# Fitting a minibinder to the core-binding domain of XerD

How does a small protein cover a surface where oily and charged side chains lie side by side? The core-binding domain of the tyrosine recombinase XerD from Proteus mirabilis poses this problem, with helices that display leucines and alanines among arginines, a histidine and an aspartate. Burying nonpolar surface is generally favorable, while polar groups taken out of water need new partners.

The target sequence is: EDNDVIIEQFLDSIWLEQGLSANTLSAYRLDLQALSQWLVTQKLNWLSVTTLDLHAFLATRLDEGYKATSAARLLSTLRRFFQYLY

The 94-residue starting binder is: NEPNDPFLLSKEQIEAMRQAGEAAIDRVENSDGPLTKKEYEAIKLGLLLGMWAAILAKINEGPFDYEKDDEVDKALEKYIKAYRKLKARYKRSQ

Predicted complex (target, then binder):
């Protein structure tokens, strides 16, 4: 499955519906692209990933020094993205 | 009811996650001594569950405005602080 296509479809959807700023959309894109790359390393995809897997991903971001604001953005982005998927 | 969105959890599930997070914070703040790998991983999972519960509780309160997440940041700060204390304590235990 082409993860980049799904990401861009999501971003187009929320841009049209909500008028989000370019900075917000860019942040969402970067977060989703990072997760997409991580999923590949774990032999997972958007349909097979579980909440526990996402906890593992969050832990890697915190180990890299991500702050509360970045974690909040990541979690918010993921919630919106999975709402779009289901 | 609608399907298997891994983020669409009941209020009871979110509360259980929140309680796990608070217990994990308590373990980090109110106990001391070396940690085994099993203890470290269990407390870490509790903190991560608490973080997810905080964002999900915010979403359930009403419309979610991403650009106004200062409340979410404040809720997450305690978990991230505890996570870093936990990691430092585990490193000293090795």
């Amino acid at each position: 499955e082409d993860n980049d296509v799904i990401i861009e479809q999501f971003l187009d959807s929320i841009w049209l519906e909500q008028g989000l700023s370019a900075n917000t959309l860019s942040a969402y894109r970067l977060d989703l692209q990072a997760l997409s790359q991580w999923l590949v390393t774990q032999k997972l995809n958007w349909l097979s990933v579980t909440t526990l897997d996402l906890h593992a991903f969050l832990a890697t971001r915190l180990d890299e020094g991500y702050k509360a604001t970045s974690a909040a953005r990541l979690l918010s982005t993921l919630r919106r993205f999975f709402q779009y998927l289901y | 009811n609608e399907p298997n969105d891994p983020f669409l959890l009941s209020k009871e599930q979110i509360e259980a996650m929140r309680q796990a997070g608070e217990a994990a914070i308590d373990r980090v703040e109110n106990s001391d001594g070396p940690l085994t790998k099993k203890e470290y991983e269990a407390i870490k999972l509790g903190l991560l569950l608490g973080m997810w519960a905080a964002i999900l509780a915010k979403i359930n309160e009403g419309p979610f405005d991403y650009e106004k997440d200062d409340e979410v940041d404040k809720a997450l700060e305690k978990y991230i602080k505890a996570y870093r204390k936990l990691k430092a304590r585990y490193k000293r235990s090795q």

All structures here are computed, and each outcome comes from assessing a predicted interface, not from measurement. Each variant is built on and compared with the incumbent, the best design so far. Target residues are always marked as such, and all others belong to the binder.

## The N-terminal loop and helix 2

Problem: What does D5->T + P6->S do in the N-terminal loop?

Solution: The pair is predicted to be severely damaging, so the start remains the incumbent. There, D5 forms a salt bridge with target R79, while P6 rests against target F82 and Y86 and makes a backbone hydrogen bond to target T51. The variant cannot be placed reliably. Lost charge pairing and a floppier loop are both plausible causes.

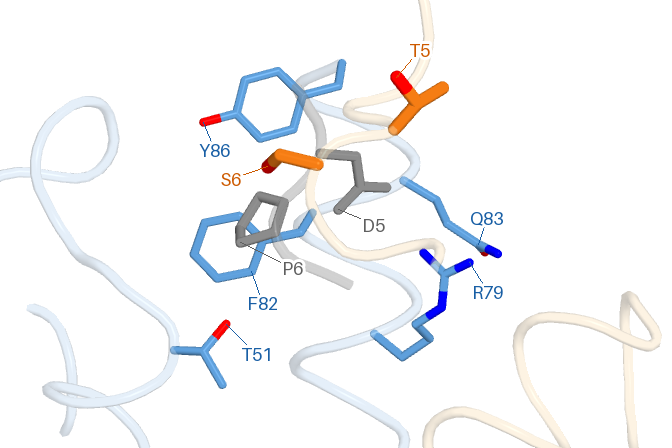
D5->T + P6->S is overlaid on the earlier pose near target T51, R79, F82 and Y86, with old side chains gray, new ones orange and target residues blue. Only one of the repeated predictions is pictured each time, with dashes for its possible hydrogen bonds; only those that persist from model to model count as bonds in the text.

Problem: How does L48->D fare in helix 2?

Solution: It is predicted to be damaging and is dropped. L48 lies against target H55 and L58, whereas the aspartate variant has no dependable modelled position. A short, charged side chain is probably a poor cover for this largely nonpolar patch.

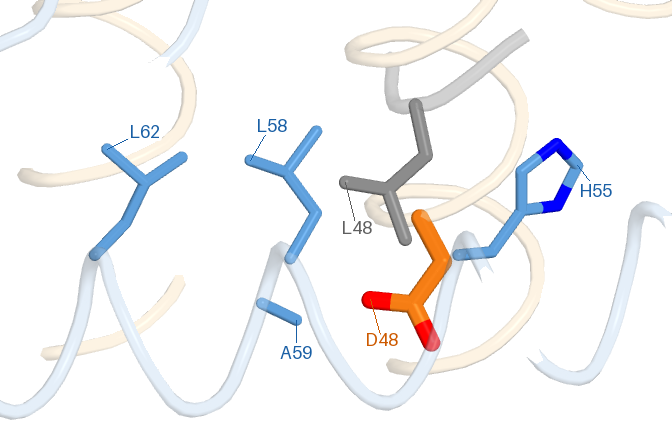
L48->D is shown with target H55, L58, A59 and L62.

Problem: What follows from F7->L + L8->D in the loop?

Solution: Predicted to be strongly advantageous, this variant becomes the incumbent. L7 keeps the phenylalanine's contacts with target L54, L78 and R79 but leaves target F82, which D5 now meets. L8 has no consistent partner, while D8 grazes target R79. Leucine may fit the hollow better, and aspartate may suit an exposed spot near arginine, but neither swap can be credited alone.

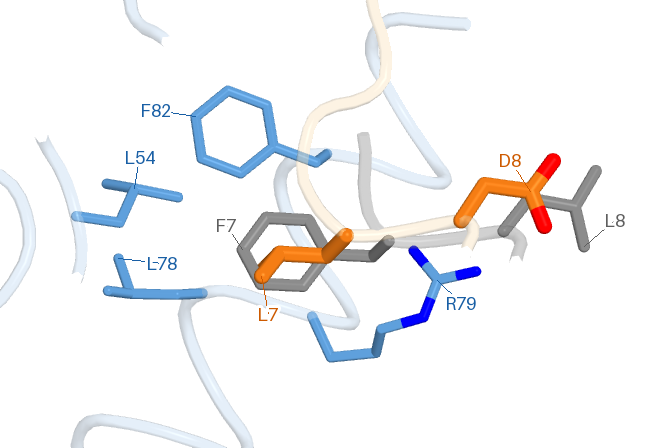
F7->L + L8->D is shown with target L54, L78, R79 and F82.

Problem: What is the effect of L49->S in helix 2?

Solution: The swap is predicted to be advantageous and is carried forward. Nonpolar contact with target H55 gives way to a serine hydrogen bond, while W52 loses its own hydrogen bond to that histidine. A small hydroxyl probably suits the ring's polar edge better than leucine does.

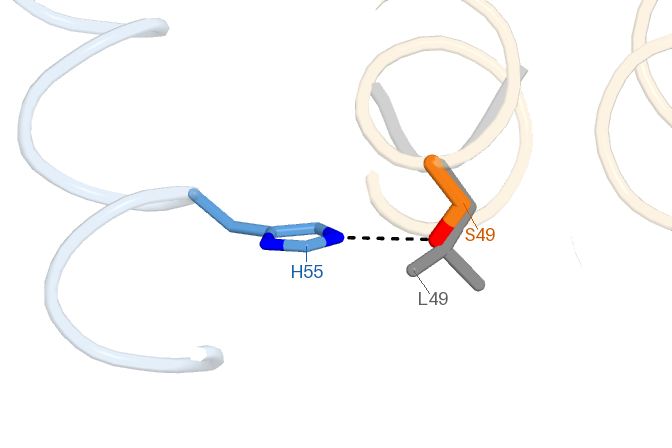
L49->S appears beside target H55.

## The front of the loop and the helical faces

Problem: What happens with D5->Y + L45->I, in the loop and helix 2?

Solution: Together they are predicted to be damaging, and the incumbent stays. Y5 lies against target R79, F82, Q83 and Y86, but replaces the salt bridge to that arginine with a hydrogen bond. I45 only brushes target H55, which L45 contacts more fully. Either loss could outweigh the added aromatic surface.

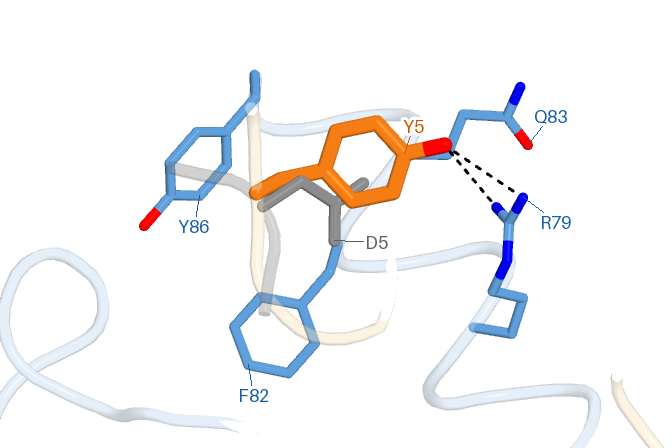
D5->Y is drawn with target R79, F82, Q83 and Y86.

Problem: How does the loop respond to N4->Y?

Solution: The swap is predicted to be tolerated, with no clear change, and is not kept. A glancing contact with target Y86 becomes a backbone hydrogen bond. The ring itself seems to add little at this edge of the interface.

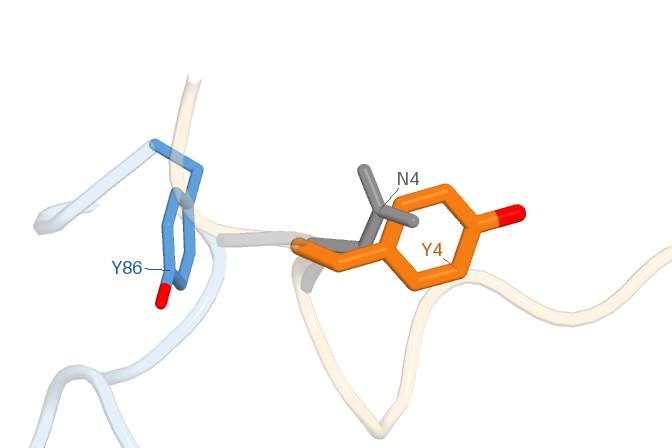
N4->Y appears beside target Y86.

Problem: What comes of M51->A + R84->H, in helices 2 and 3?

Solution: This pair is predicted to be tolerated, about level with the incumbent, which stays. M51 covers target L58 and L62, whereas A51 only skims target L58 and L75. H84 loses the arginine's hydrogen bond to the backbone of target Y66. Y83 gains contact with target A59, but the contacts do not fully explain why the losses cost so little.

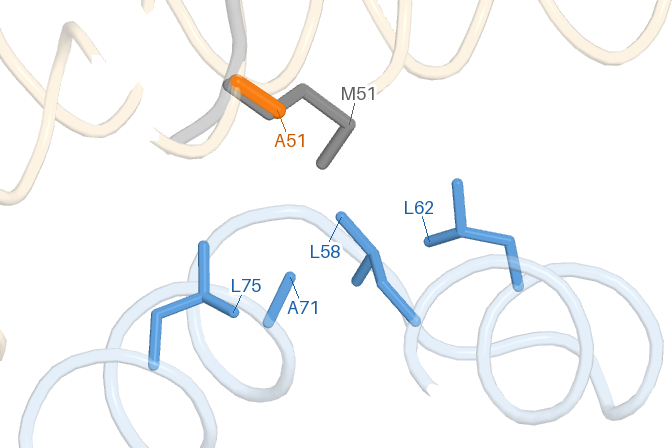
M51->A is shown with target L58, L62, A71 and L75.

Problem: What does D5->F + P6->F do to the loop?

Solution: The variant is predicted to be damaging and is set aside. The salt bridge to target R79 disappears, both rings settle against target T51, and L7 leaves target L54 and L78. The two bulky residues appear to shift the loop and unseat its leucine.

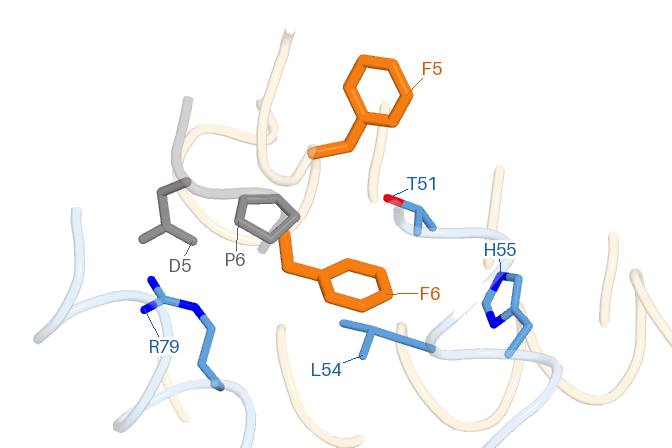
D5->F + P6->F is shown near target T51, L54, H55 and R79, with the old binder overlaid on the new pose.

## Around the target's leucines and aspartate

Problem: How does Y83->R fare in helix 3?

Solution: It is predicted to be strongly damaging and is dropped. Y83 rests on target L62 and D63 and hydrogen-bonds to the latter. Arginine still reaches both and even forms a salt bridge, but the S49 and R84 hydrogen bonds vanish, as does the contact of M51 with target L58. The new charge pair apparently cannot repay a disturbed fit elsewhere.

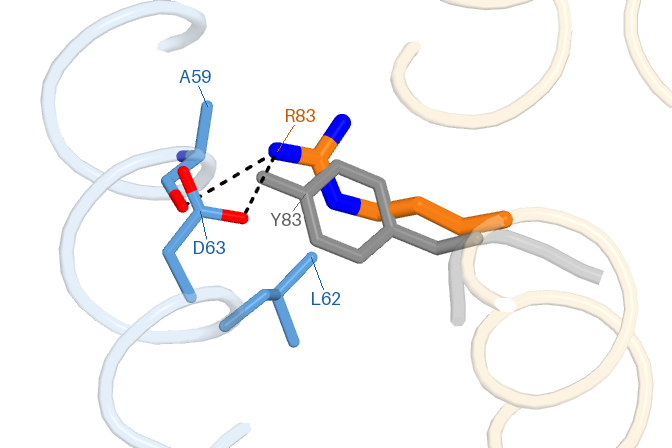
Y83->R is drawn with target A59, L62 and D63.

Problem: What is the result of L48->Y in helix 2?

Solution: The incumbent stays, as this swap is predicted to be highly damaging. Tyrosine keeps the leucine's contacts with target H55, L58 and A59 and adds target L62. However, S49 loses its hydrogen bond and Y83 its packing against target D63, suggesting that the larger ring crowds its neighbors.

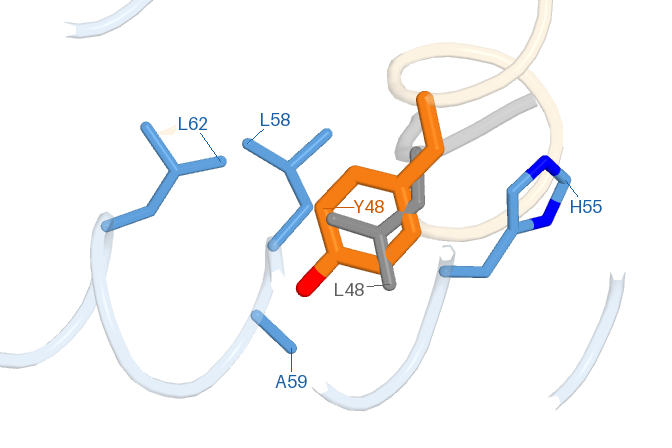
L48->Y appears with target H55, L58, A59 and L62.

Problem: What does W52->Y do one turn along helix 2?

Solution: It is predicted to be severely damaging and is not kept. W52 spans target L54, H55, L75 and L78, and tyrosine reaches only the first three. The broader indole is probably needed to fill this hydrophobic hollow.

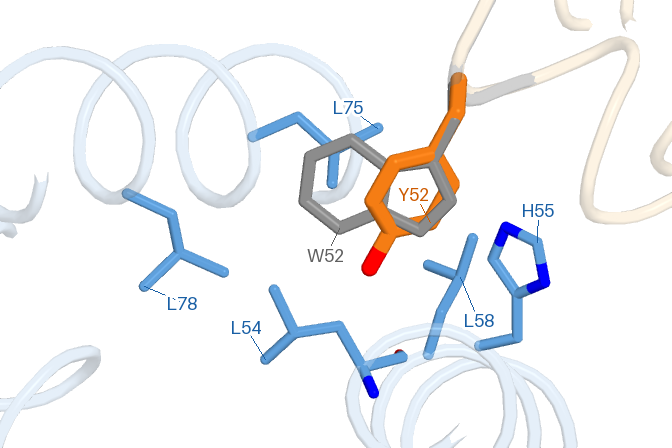
W52->Y is shown with target L54, H55, L58, L75 and L78.

Problem: How does helix 3 respond to Y83->K?

Solution: Predicted to be strongly damaging, the swap is discarded. Lysine touches target L62 but loses the tyrosine's hold on target D63, which pairs with K44 instead. L7 also loses its backbone hydrogen bond to target R79. Taken with the arginine variant, this suggests that a rigid ring with a hydroxyl matters more here than positive charge.

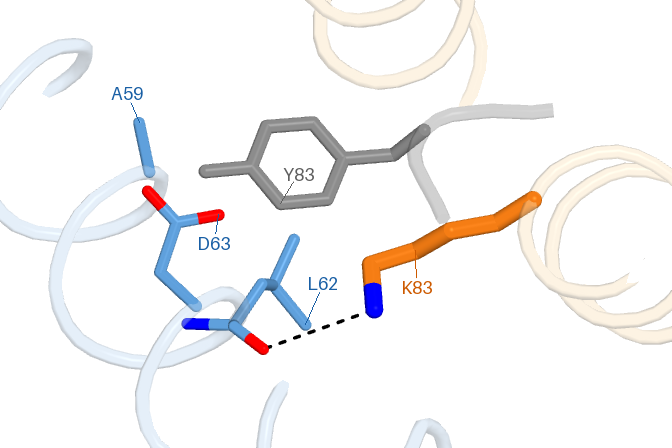
Y83->K appears with target A59, L62 and D63.

Problem: What happens with L48->V in helix 2?

Solution: Valine is predicted to be damaging, so leucine stays. It retains target H55 and L58 but falls short of target A59. Its shorter reach and lower helix propensity may both contribute.

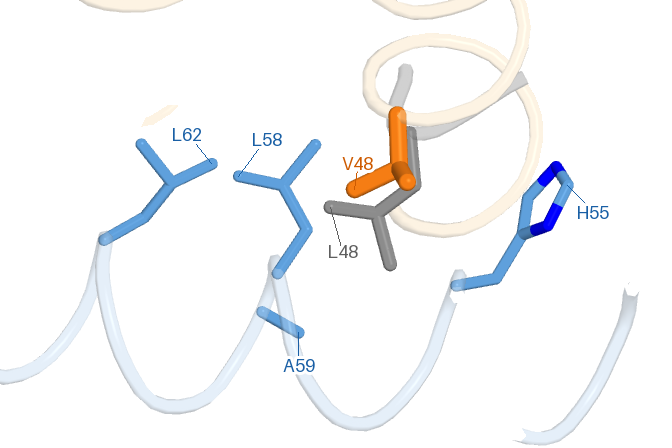
L48->V is drawn with target H55, L58, A59 and L62.

Problem: What about L7->V in the loop?

Solution: This swap is predicted to be damaging and is dropped. V7 touches target R79 and F82, giving up target L54 and L78 and the backbone hydrogen bond to the arginine. The S49 hydrogen bond also goes. Valine seems too short to reach the two leucines.

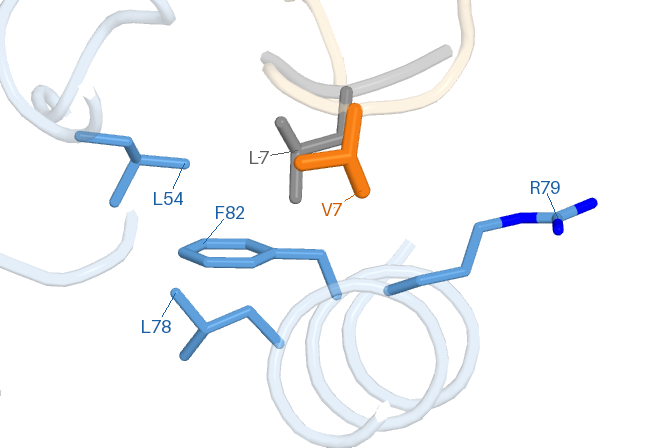
L7->V is shown with target L54, L78, R79 and F82.

## Along helix 3

Problem: What is the effect of D73->L, early in helix 3?

Solution: It is predicted to be advantageous, and the variant becomes the incumbent. D73 only grazes target A68, T69 and A72, whereas leucine settles onto the first two. Their methyl groups probably favor a nonpolar neighbor, enough to offset the lost contact between binder Y66 and target Y28.

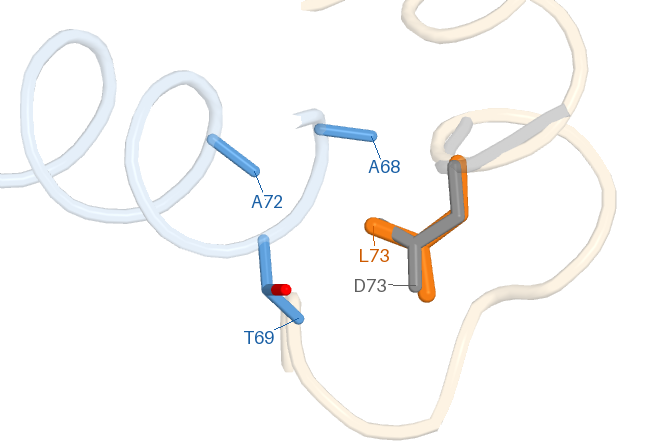
D73->L appears with target A68, T69 and A72.

Problem: How does K87->M fare farther along that helix?

Solution: It is predicted to be tolerated, with no real gain, so lysine stays. The salt bridge to target D63 becomes simple packing, and R84 gains a hydrogen bond to the backbone of target G65. The charge pair seems dispensable, or else its loss is compensated.

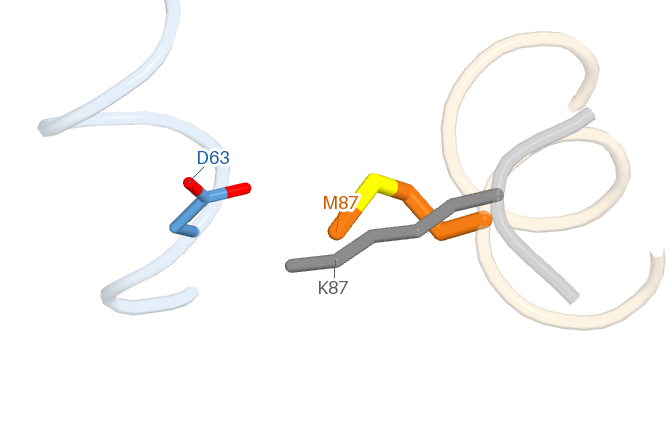
K87->M is drawn beside target D63.

## The whole interface

The best design carries F7->L + L8->D + L49->S + D73->L. It ranks far above the start, and its interface is predicted with confidence.

Its sequence is: NEPNDPLDLSKEQIEAMRQAGEAAIDRVENSDGPLTKKEYEAIKLGLLSGMWAAILAKINEGPFDYEKDDEVLKALEKYIKAYRKLKARYKRSQ

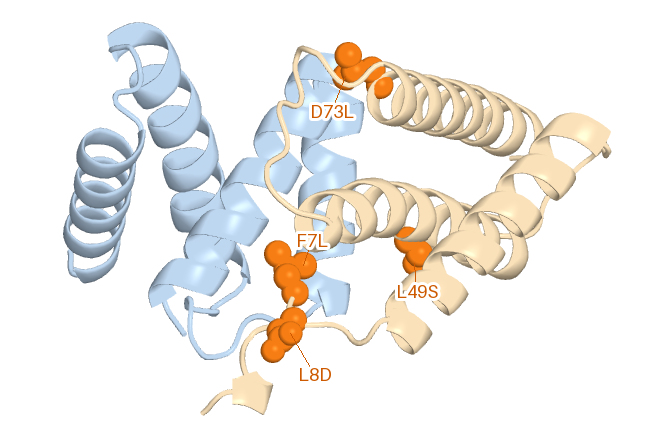
The final complex shows the target in pale blue and the binder in pale orange, with side chains that differ from the start as orange spheres.

The predictions favor a closely sized hydrophobic center: leucine at 7 reaching target L54 and L78, leucine at 48 over target H55, L58 and A59, and tryptophan at 52 against target L75 and L78. Around it, they favor serine at 49 for target H55, leucine at 73 for target A68 and T69, and tyrosine at 83 for target L62 and D63. They also favor keeping D5, paired with target R79, and P6, although these are changed only in double swaps. Positions 4, 51, 84 and 87 appear more permissive.

The predictions argue against shrinking L7, L48 or W52, putting an acid or a large ring at 48, and trading Y83 for a flexible cation. An added contact or salt bridge is not expected to help if it unsettles the surrounding fit.